Human galectin-1 is a β-galactoside-binding lectin. The site in question lay along an edge of its β-sandwich, where the N- and C-terminal strands offer exposed backbone and a small hydrophobic patch bordered by charged residues.

Target sequence: ACGLVASNLNLKPGECLRVRGEVAPDAKSFVLNLGKDSNNLCLHFNPRFNAHGDANTIVCNSKDGGAWGTEQREAVFPFQPGSVAEVCITFDQANLTVKLPDGYEFKFPNRLNLEAINYMAADGDFKIKCVAFD

Starting minibinder, 91 residues: EEEEIKVLMGYDFEENKYTLLTITKDGKEIYPEVLEVDDKDELIEIIMEKIEVDEDNEEIYEKLEEALEEAVEESKKRKKEAKMALKKKKK

Modelled complex:
Amino acid sequence: ACGLVASNLNLKPGECLRVRGEVAPDAKSFVLNLGKDSNNLCLHFNPRFNAHGDANTIVCNSKDGGAWGTEQREAVFPFQPGSVAEVCITFDQANLTVKLPDGYEFKFPNRLNLEAINYMAADGDFKIKCVAFD
Amino acid sequence: EEEEIKVLMGYDFEENKYTLLTITKDGKEIYPEVLEVDDKDELIEIIMEKIEVDEDNEEIYEKLEEALEEAVEESKKRKKEAKMALKKKKK
């Protein structure tokens, strides 16, 4: 399991963060958290292969002052256990935009109005191998 | 004019590894692959070599150390929160 934390990301509106990693062959779920710190997340991105009663479902949320917001669930799941996956994330005042493998993308409302995303955490069955900015 | 070098570092609290995530120079990536090491000073020395700074440069060393220590402190908070969430599920 992965427990990576970085706190000097400095992602600005309009910049694109690319995160590429390896999904474990026995993956149950993984999390990519973005925000100000662990209590203030503009995006909690949680693909669930088989976890919390969900199968092959992407669950997203926000966290504001330690309080979870309303979950948003996506209809697509372009992840495979044991494969390499790349996720690209950008944000503006209205939304975060998450680009998934195989050309899918979705938007998640920007609930926290952060000026920059400085905190990234990766948890679970996903090991980050490459990080890039565009 | 000054060159702008940015170093993204982290800490993995499950593997107890110090992590270099990326280095950019003037907005261009010069080290895009993740590197994990067991030793804080080893990682800083590797980074200083990659950005072509003498390892005796105390100013740069301290800046890298400060940023890495911030990541470690945030990882302690994340680990504590994960531990607390597990206790709530057991109830």
């Amino acid at each position: 399991a992965c427990g990576l934390v970085a706190s000097n990301l400095n992602l600005k509106p309009g910049e694109c963060l690319r995160v590429r990693g390896e999904v474990a062959p026995d993956a149950k779920s993984f999390v990519l958290n973005l925000g100000k710190d662990s209590n203030n997340l503009c995006l909690h991105f949680n693909p669930r292969f088989n976890a919390h009663g969900d199968a092959n479902t992407i669950v997203c949320n926000s966290k504001d002052g330690g309080a979870w917001g309303t979950e948003q669930r996506e209809a697509v799941f372009p992840f495979q256990p044991g494969s390499v996956a790349e996720v690209c994330i950008t944000f503006d005042q209205a939304n975060l935009t998450v680009k998934l493998p195989d050309g899918y993308e979705f938007k998640f409302p920007n609930r926290l109005n952060l000026e920059a995303i400085n905190y990234m955490a990766a948890d679970g069955d996903f090991k980050i191998k490459c990080v890039a900015f565009d | 004019e000054e060159e702008e070098i940015k170093v993204l570092m982290g800490y993995d609290f499950e593997e107890n590894k110090y992590t270099l995530l990326t280095i950019t120079k003037d907005g261009k990536e010069i080290y895009p692959e993740v590197l994990e090491v067991d030793d804080k000073d080893e990682l800083i020395e590797i980074i200083m070599e990659k950005i072509e700074v003498d390892e005796d440069n105390e100013e740069i060393y301290e800046k890298l150390e400060e940023a890495l220590e911030e990541a470690v402190e945030e990882s302690k908070k994340r680990k504590k929160e994960a531990k607390m969430a597990l206790k709530k599920k057991k109830k």

The binder's first strand paired with the target's N-terminal strand, while its second helix lay across target Val5 and Ser7. All structures and binding effects were computed, not measured.

## Position 75

With threonine in place of Ser75, engagement with the target was predicted to be impaired. The serine, in the second helix, had rested against target Val5, which threonine only grazed. A branched side chain may have fitted this spot less well. The starting design remained the reference.

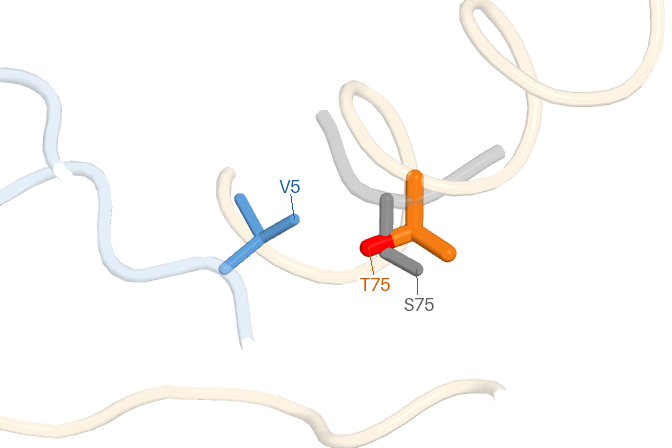
Threonine in place of Ser75 near target Val5, with the old side chain gray, the new one orange and the target blue. Here and below, any dashes link polar atoms that lie close in one sampled model; the text counts only contacts that most of the models share.

## Positions 21, 34 and 78

Isoleucine in place of Leu21, methionine in place of Val34 and valine in place of Arg78 appeared to improve modelled binding. Ile21, in the second strand, still covered target Leu4 and Val131. Met34, in a loop, stayed against target Ile128 and Lys129 but lost the backbone hydrogen bond to the latter, and helical Val78 gave up a salt bridge to target Asp123. These contacts did not explain the gain. The mutant became the reference.

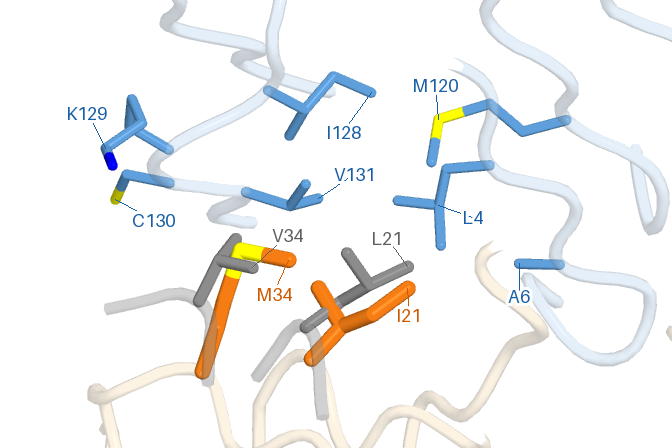
Methionine in place of Val34 and isoleucine in place of Leu21, with target Leu4, Ile128, Lys129 and Val131.

## Position 8

The predicted consequence of valine in place of Leu8 was weakened binding. From the first strand, leucine had reached target Asn8, Leu9, Val131 and Phe133. Valine kept only Leu9 and Phe133, and was presumably too short to fill this largely hydrophobic patch. Leucine stayed.

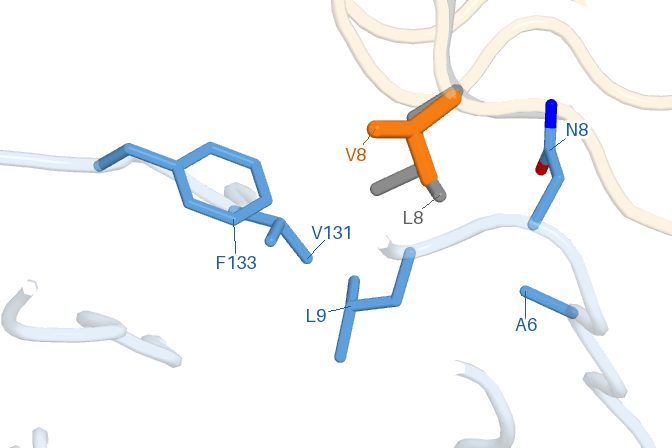
Valine in place of Leu8, with target Asn8, Leu9, Val131 and Phe133.

## Positions 13, 81, 82 and 89

When the binder took on tyrosines in place of Phe13, Glu81 and Lys89, and aspartate in place of Ala82, its predicted engagement was preserved. Tyr13, in a loop, added a hydrogen bond to target Asp123. Along the helix, Tyr81 traded a salt bridge with target Lys63 for a hydrogen bond to Asn39, and Tyr89 reached target His44 and Trp68. Asp82, however, brought negative charge near target Asp123, perhaps offsetting the gains. None was kept.

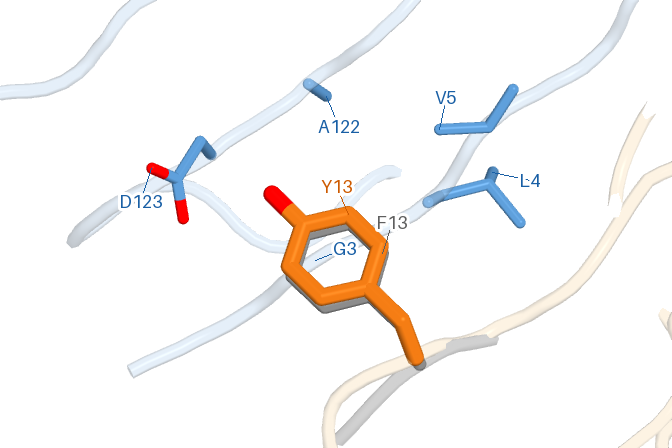
Tyrosine in place of Phe13, with target Gly3, Leu4, Val5 and Asp123.

## Position 6

Arginine in place of Lys6 appeared to improve computed binding slightly. This first-strand residue kept its salt bridge to target Glu15 and its contact with Phe133, and now hydrogen-bonded to the target backbone at Leu9 as well as Asn10. The guanidinium's extra donors plausibly helped. Arginine joined the reference.

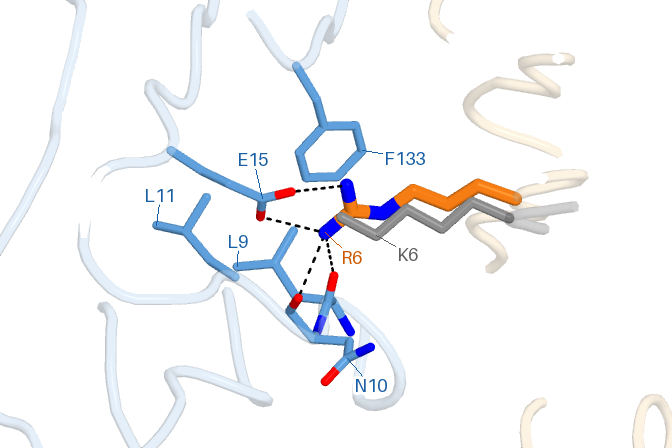
Arginine in place of Lys6, with target Leu9, Asn10, Glu15 and Phe133.

## Positions 13, 14, 32 and 78

The predicted consequence of tyrosine in place of Phe13, lysine in place of Glu14, asparagine in place of Pro32 and isoleucine in place of Val78 was strengthened binding. Tyr13 again hydrogen-bonded to target Asp123, and neighbouring Lys14 turned a like-charge encounter with that aspartate into a salt bridge. Loop residue Asn32 and helical Ile78 made only glancing contacts. Complementing the aspartate was a plausible cause, though no replacement was isolated. All were carried forward.

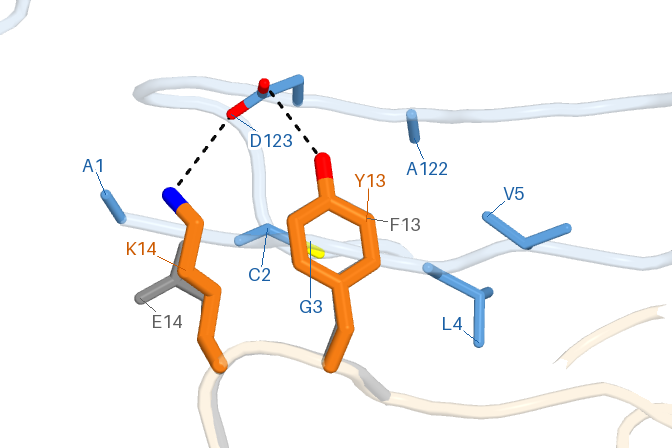
Tyrosine in place of Phe13 and lysine in place of Glu14, with target Gly3, Val5 and Asp123.

## Positions 21, 22 and 34

With leucine in place of Ile21, valine in place of Thr22 and arginine in place of Met34, engagement was expected to be preserved. Leu21 held target Leu4 but lost Val131, and adjacent Val22 was as peripheral as the threonine. Arg34 exchanged contact with target Lys129 for a hydrogen bond to the Ile128 backbone. The reference stood.

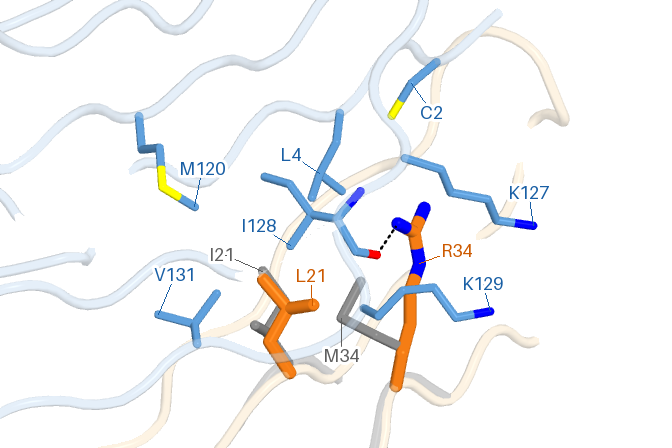
Leucine in place of Ile21 and arginine in place of Met34, with target Leu4, Ile128, Lys129 and Val131.

## Position 29

Asparagine in place of Glu29 appeared to have no real effect on modelled binding. This third-strand residue stayed against target Ala132 and added a hydrogen bond to the Phe133 backbone, which may have been worth little more than a bond to water. Glutamate was retained.

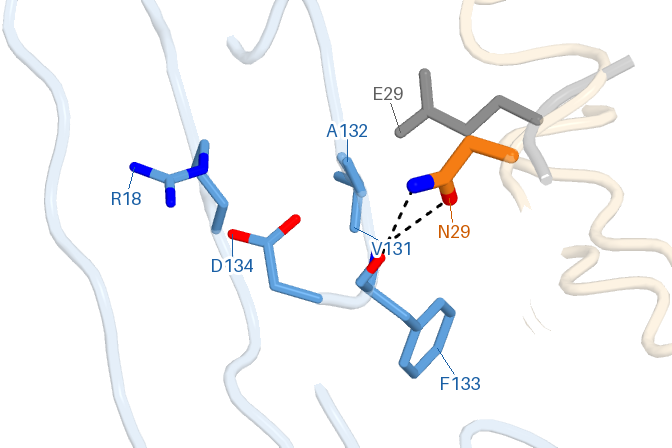
Asparagine in place of Glu29, with target Ala132, Phe133 and Asp134.

## Positions 12, 77 and 78

The computed consequence of tyrosine in place of Asp12, asparagine in place of Lys77 and arginine in place of Ile78 was weakened binding. Tyr12, on the first strand, settled against target Ala1 and Leu4, while helical Asn77 remained marginal. Arg78 formed a salt bridge to target Asp123, but binder Lys14 lost its own, suggesting competition for the carboxylate. The mutant was dropped.

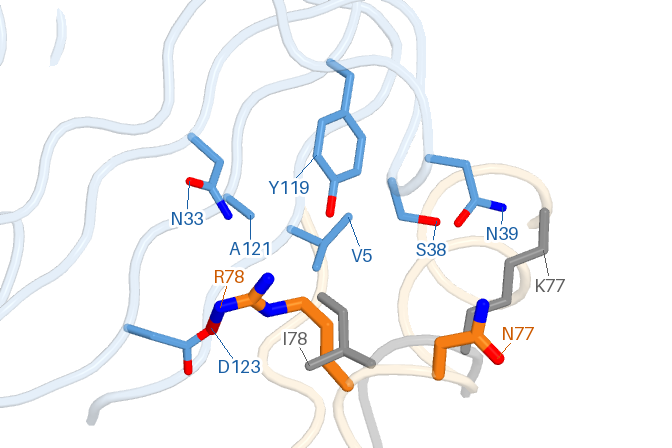
Arginine in place of Ile78 and asparagine in place of Lys77, with target Ser38, Ala121 and Asp123.

## Position 21

With methionine in place of Ile21, predicted engagement was probably impaired. Both side chains lay against target Leu4 and Val131, so the local contacts offered no explanation, although binder Arg6 and Met9 lost hydrogen bonds to target Leu9 and Asn8, respectively. Isoleucine stayed.

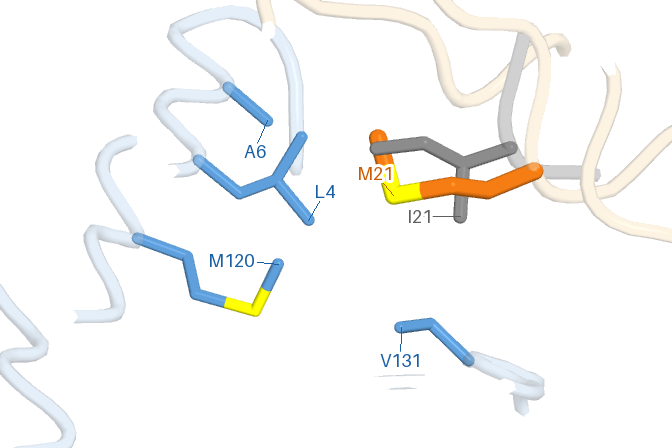
Methionine in place of Ile21, with target Leu4 and Val131.

## Position 74

Lysine in place of Glu74 appeared to leave computed binding unchanged. The helical glutamate had hydrogen-bonded to target Ser38 while sitting near the like charge of Asp37. Lysine bonded to the target's Lys36 backbone instead and still leaned on Asp37 and Tyr119. Any electrostatic relief may have been cancelled by lost bonds, including that from binder Tyr13 to target Asp123. It was not kept.

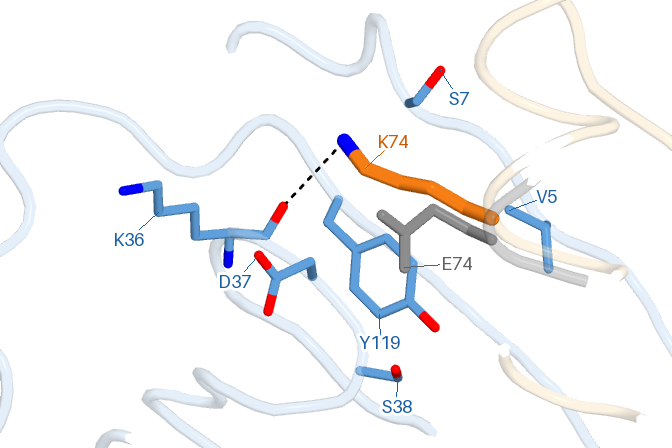
Lysine in place of Glu74, with target Lys36, Asp37, Ser38 and Tyr119.

## Positions 6, 12, 14 and 74

The predicted consequence of asparagines in place of Arg6, Asp12 and Lys14, with histidine in place of Glu74, was preserved binding. Asn6 made no stable contact, and Asn12 stayed peripheral. Asn14 swapped the salt bridge to target Asp123 for a hydrogen bond to the Ala1 backbone. His74 remained against target Asp37 and Tyr119 without the repulsion, which perhaps balanced the lost salt bridges. The reference was unchanged.

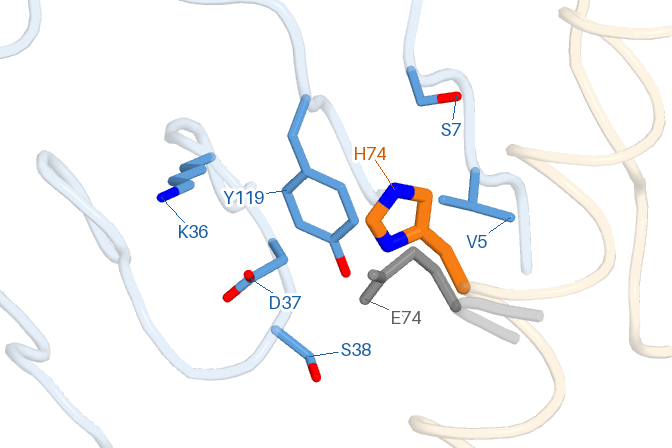
Histidine in place of Glu74, with target Asp37, Ser38 and Tyr119.

## Positions 6, 7, 34 and 74

When the binder took on tryptophan in place of Arg6, leucine in place of Val7, tyrosine in place of Met34 and isoleucine in place of Glu74, its predicted engagement was severely impaired. The old residues had spanned the interface, touching target Glu15, Asn8, Lys129 and Ser38, respectively. The mutant could not be placed reliably on the target, so neither new contacts nor blame could be assigned. It was discarded.

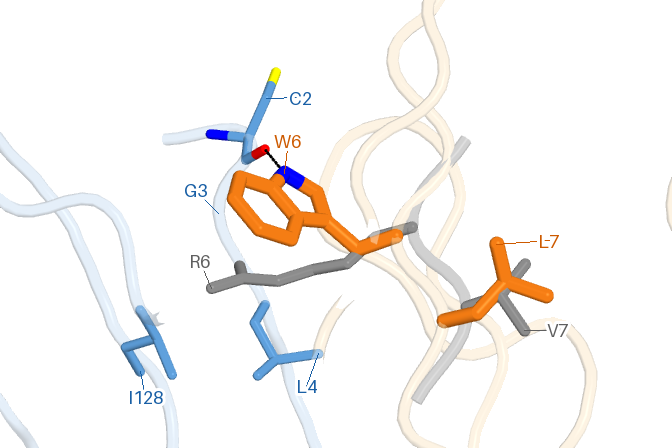
Tryptophan in place of Arg6 and leucine in place of Val7, with the old binder overlaid on the new pose near target Cys2, Gly3, Leu4 and Ile128.

## Positions 6, 9 and 12

Tyrosine in place of Arg6, phenylalanine in place of Met9 and asparagine in place of Asp12 appeared to impair modelled binding greatly. Tyr6 still bonded to the target backbone but lost the salt bridge to Glu15. Phe9 touched target Asn8 without the former backbone hydrogen bond, and Asn12 remained marginal. Since both losing Arg6 and gaining Asn12 had been tolerated earlier, aromatic bulk on the pairing strand was the likelier culprit. None was kept.

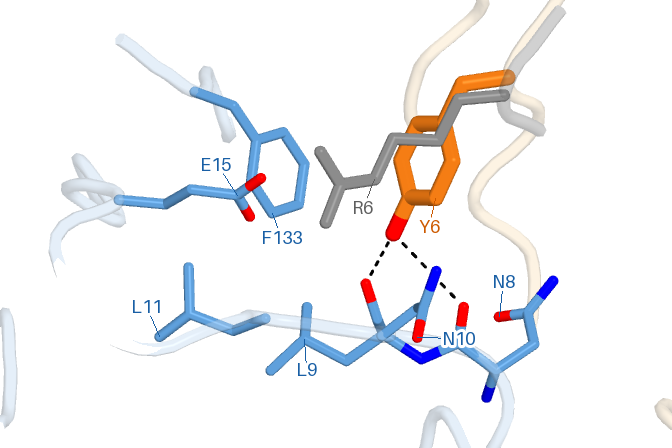
Tyrosine in place of Arg6, with target Asn8, Leu9, Glu15 and Phe133.

## Position 78

The predicted consequence of leucine in place of Ile78 was weakened binding. Isoleucine had brushed target Val5, Tyr119 and Ala121, whereas leucine lay against Ser38. Together with the valine and arginine mutants, this suggested that β-branching here helped seat the helix. Isoleucine stayed.

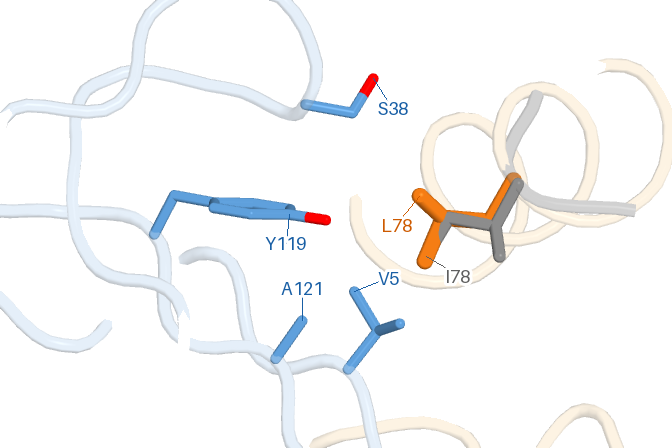
Leucine in place of Ile78, with target Val5, Ser38, Tyr119 and Ala121.

## What the predictions favored

The best design was the sixth mutant, predicted to bind far better than the start. It had acquired Arg6, Tyr13, Lys14, Ile21, Asn32, Met34 and Ile78.

Final sequence: EEEEIRVLMGYDYKENKYTLITITKDGKEIYNEMLEVDDKDELIEIIMEKIEVDEDNEEIYEKLEEALEEAVEESKKIKKEAKMALKKKKK

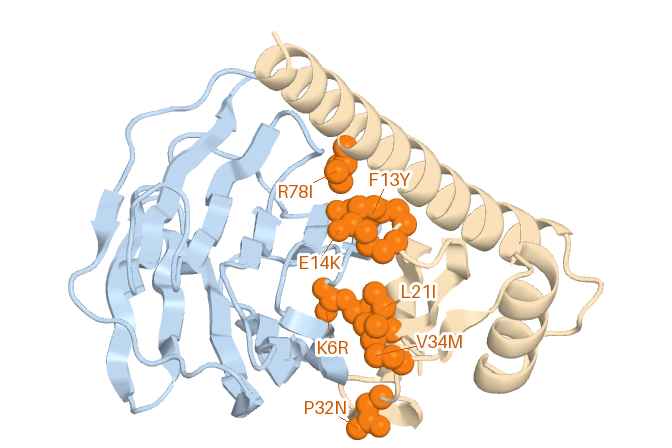
The final complex, with the target pale blue, the binder pale orange and side chains that differ from the start as orange spheres.

The predictions favored a binder that extended the target's sheet, with the backbones of binder Tyr11 and Tyr13 bonded to target Val5 and Gly3. Beside that pairing, aliphatic side chains covered the hydrophobic patch: leucine at position 8 against target Leu9, Val131 and Phe133, and isoleucine, or possibly leucine, at 21 against target Leu4.

At the rim, the predictions slightly favored arginine at 6 facing target Glu15 and, as part of a combined change, tyrosine at 13 and lysine at 14 facing target Asp123, though neither salt bridge seemed indispensable. On the helix they preferred serine to threonine at 75, and isoleucine to leucine at 78. Binder positions 29 and 74 tolerated other polar residues.

They argued against shortening binder Leu8 and, less certainly, against methionine at 21, aromatic residues at 6 and 9, and a second cation competing for target Asp123.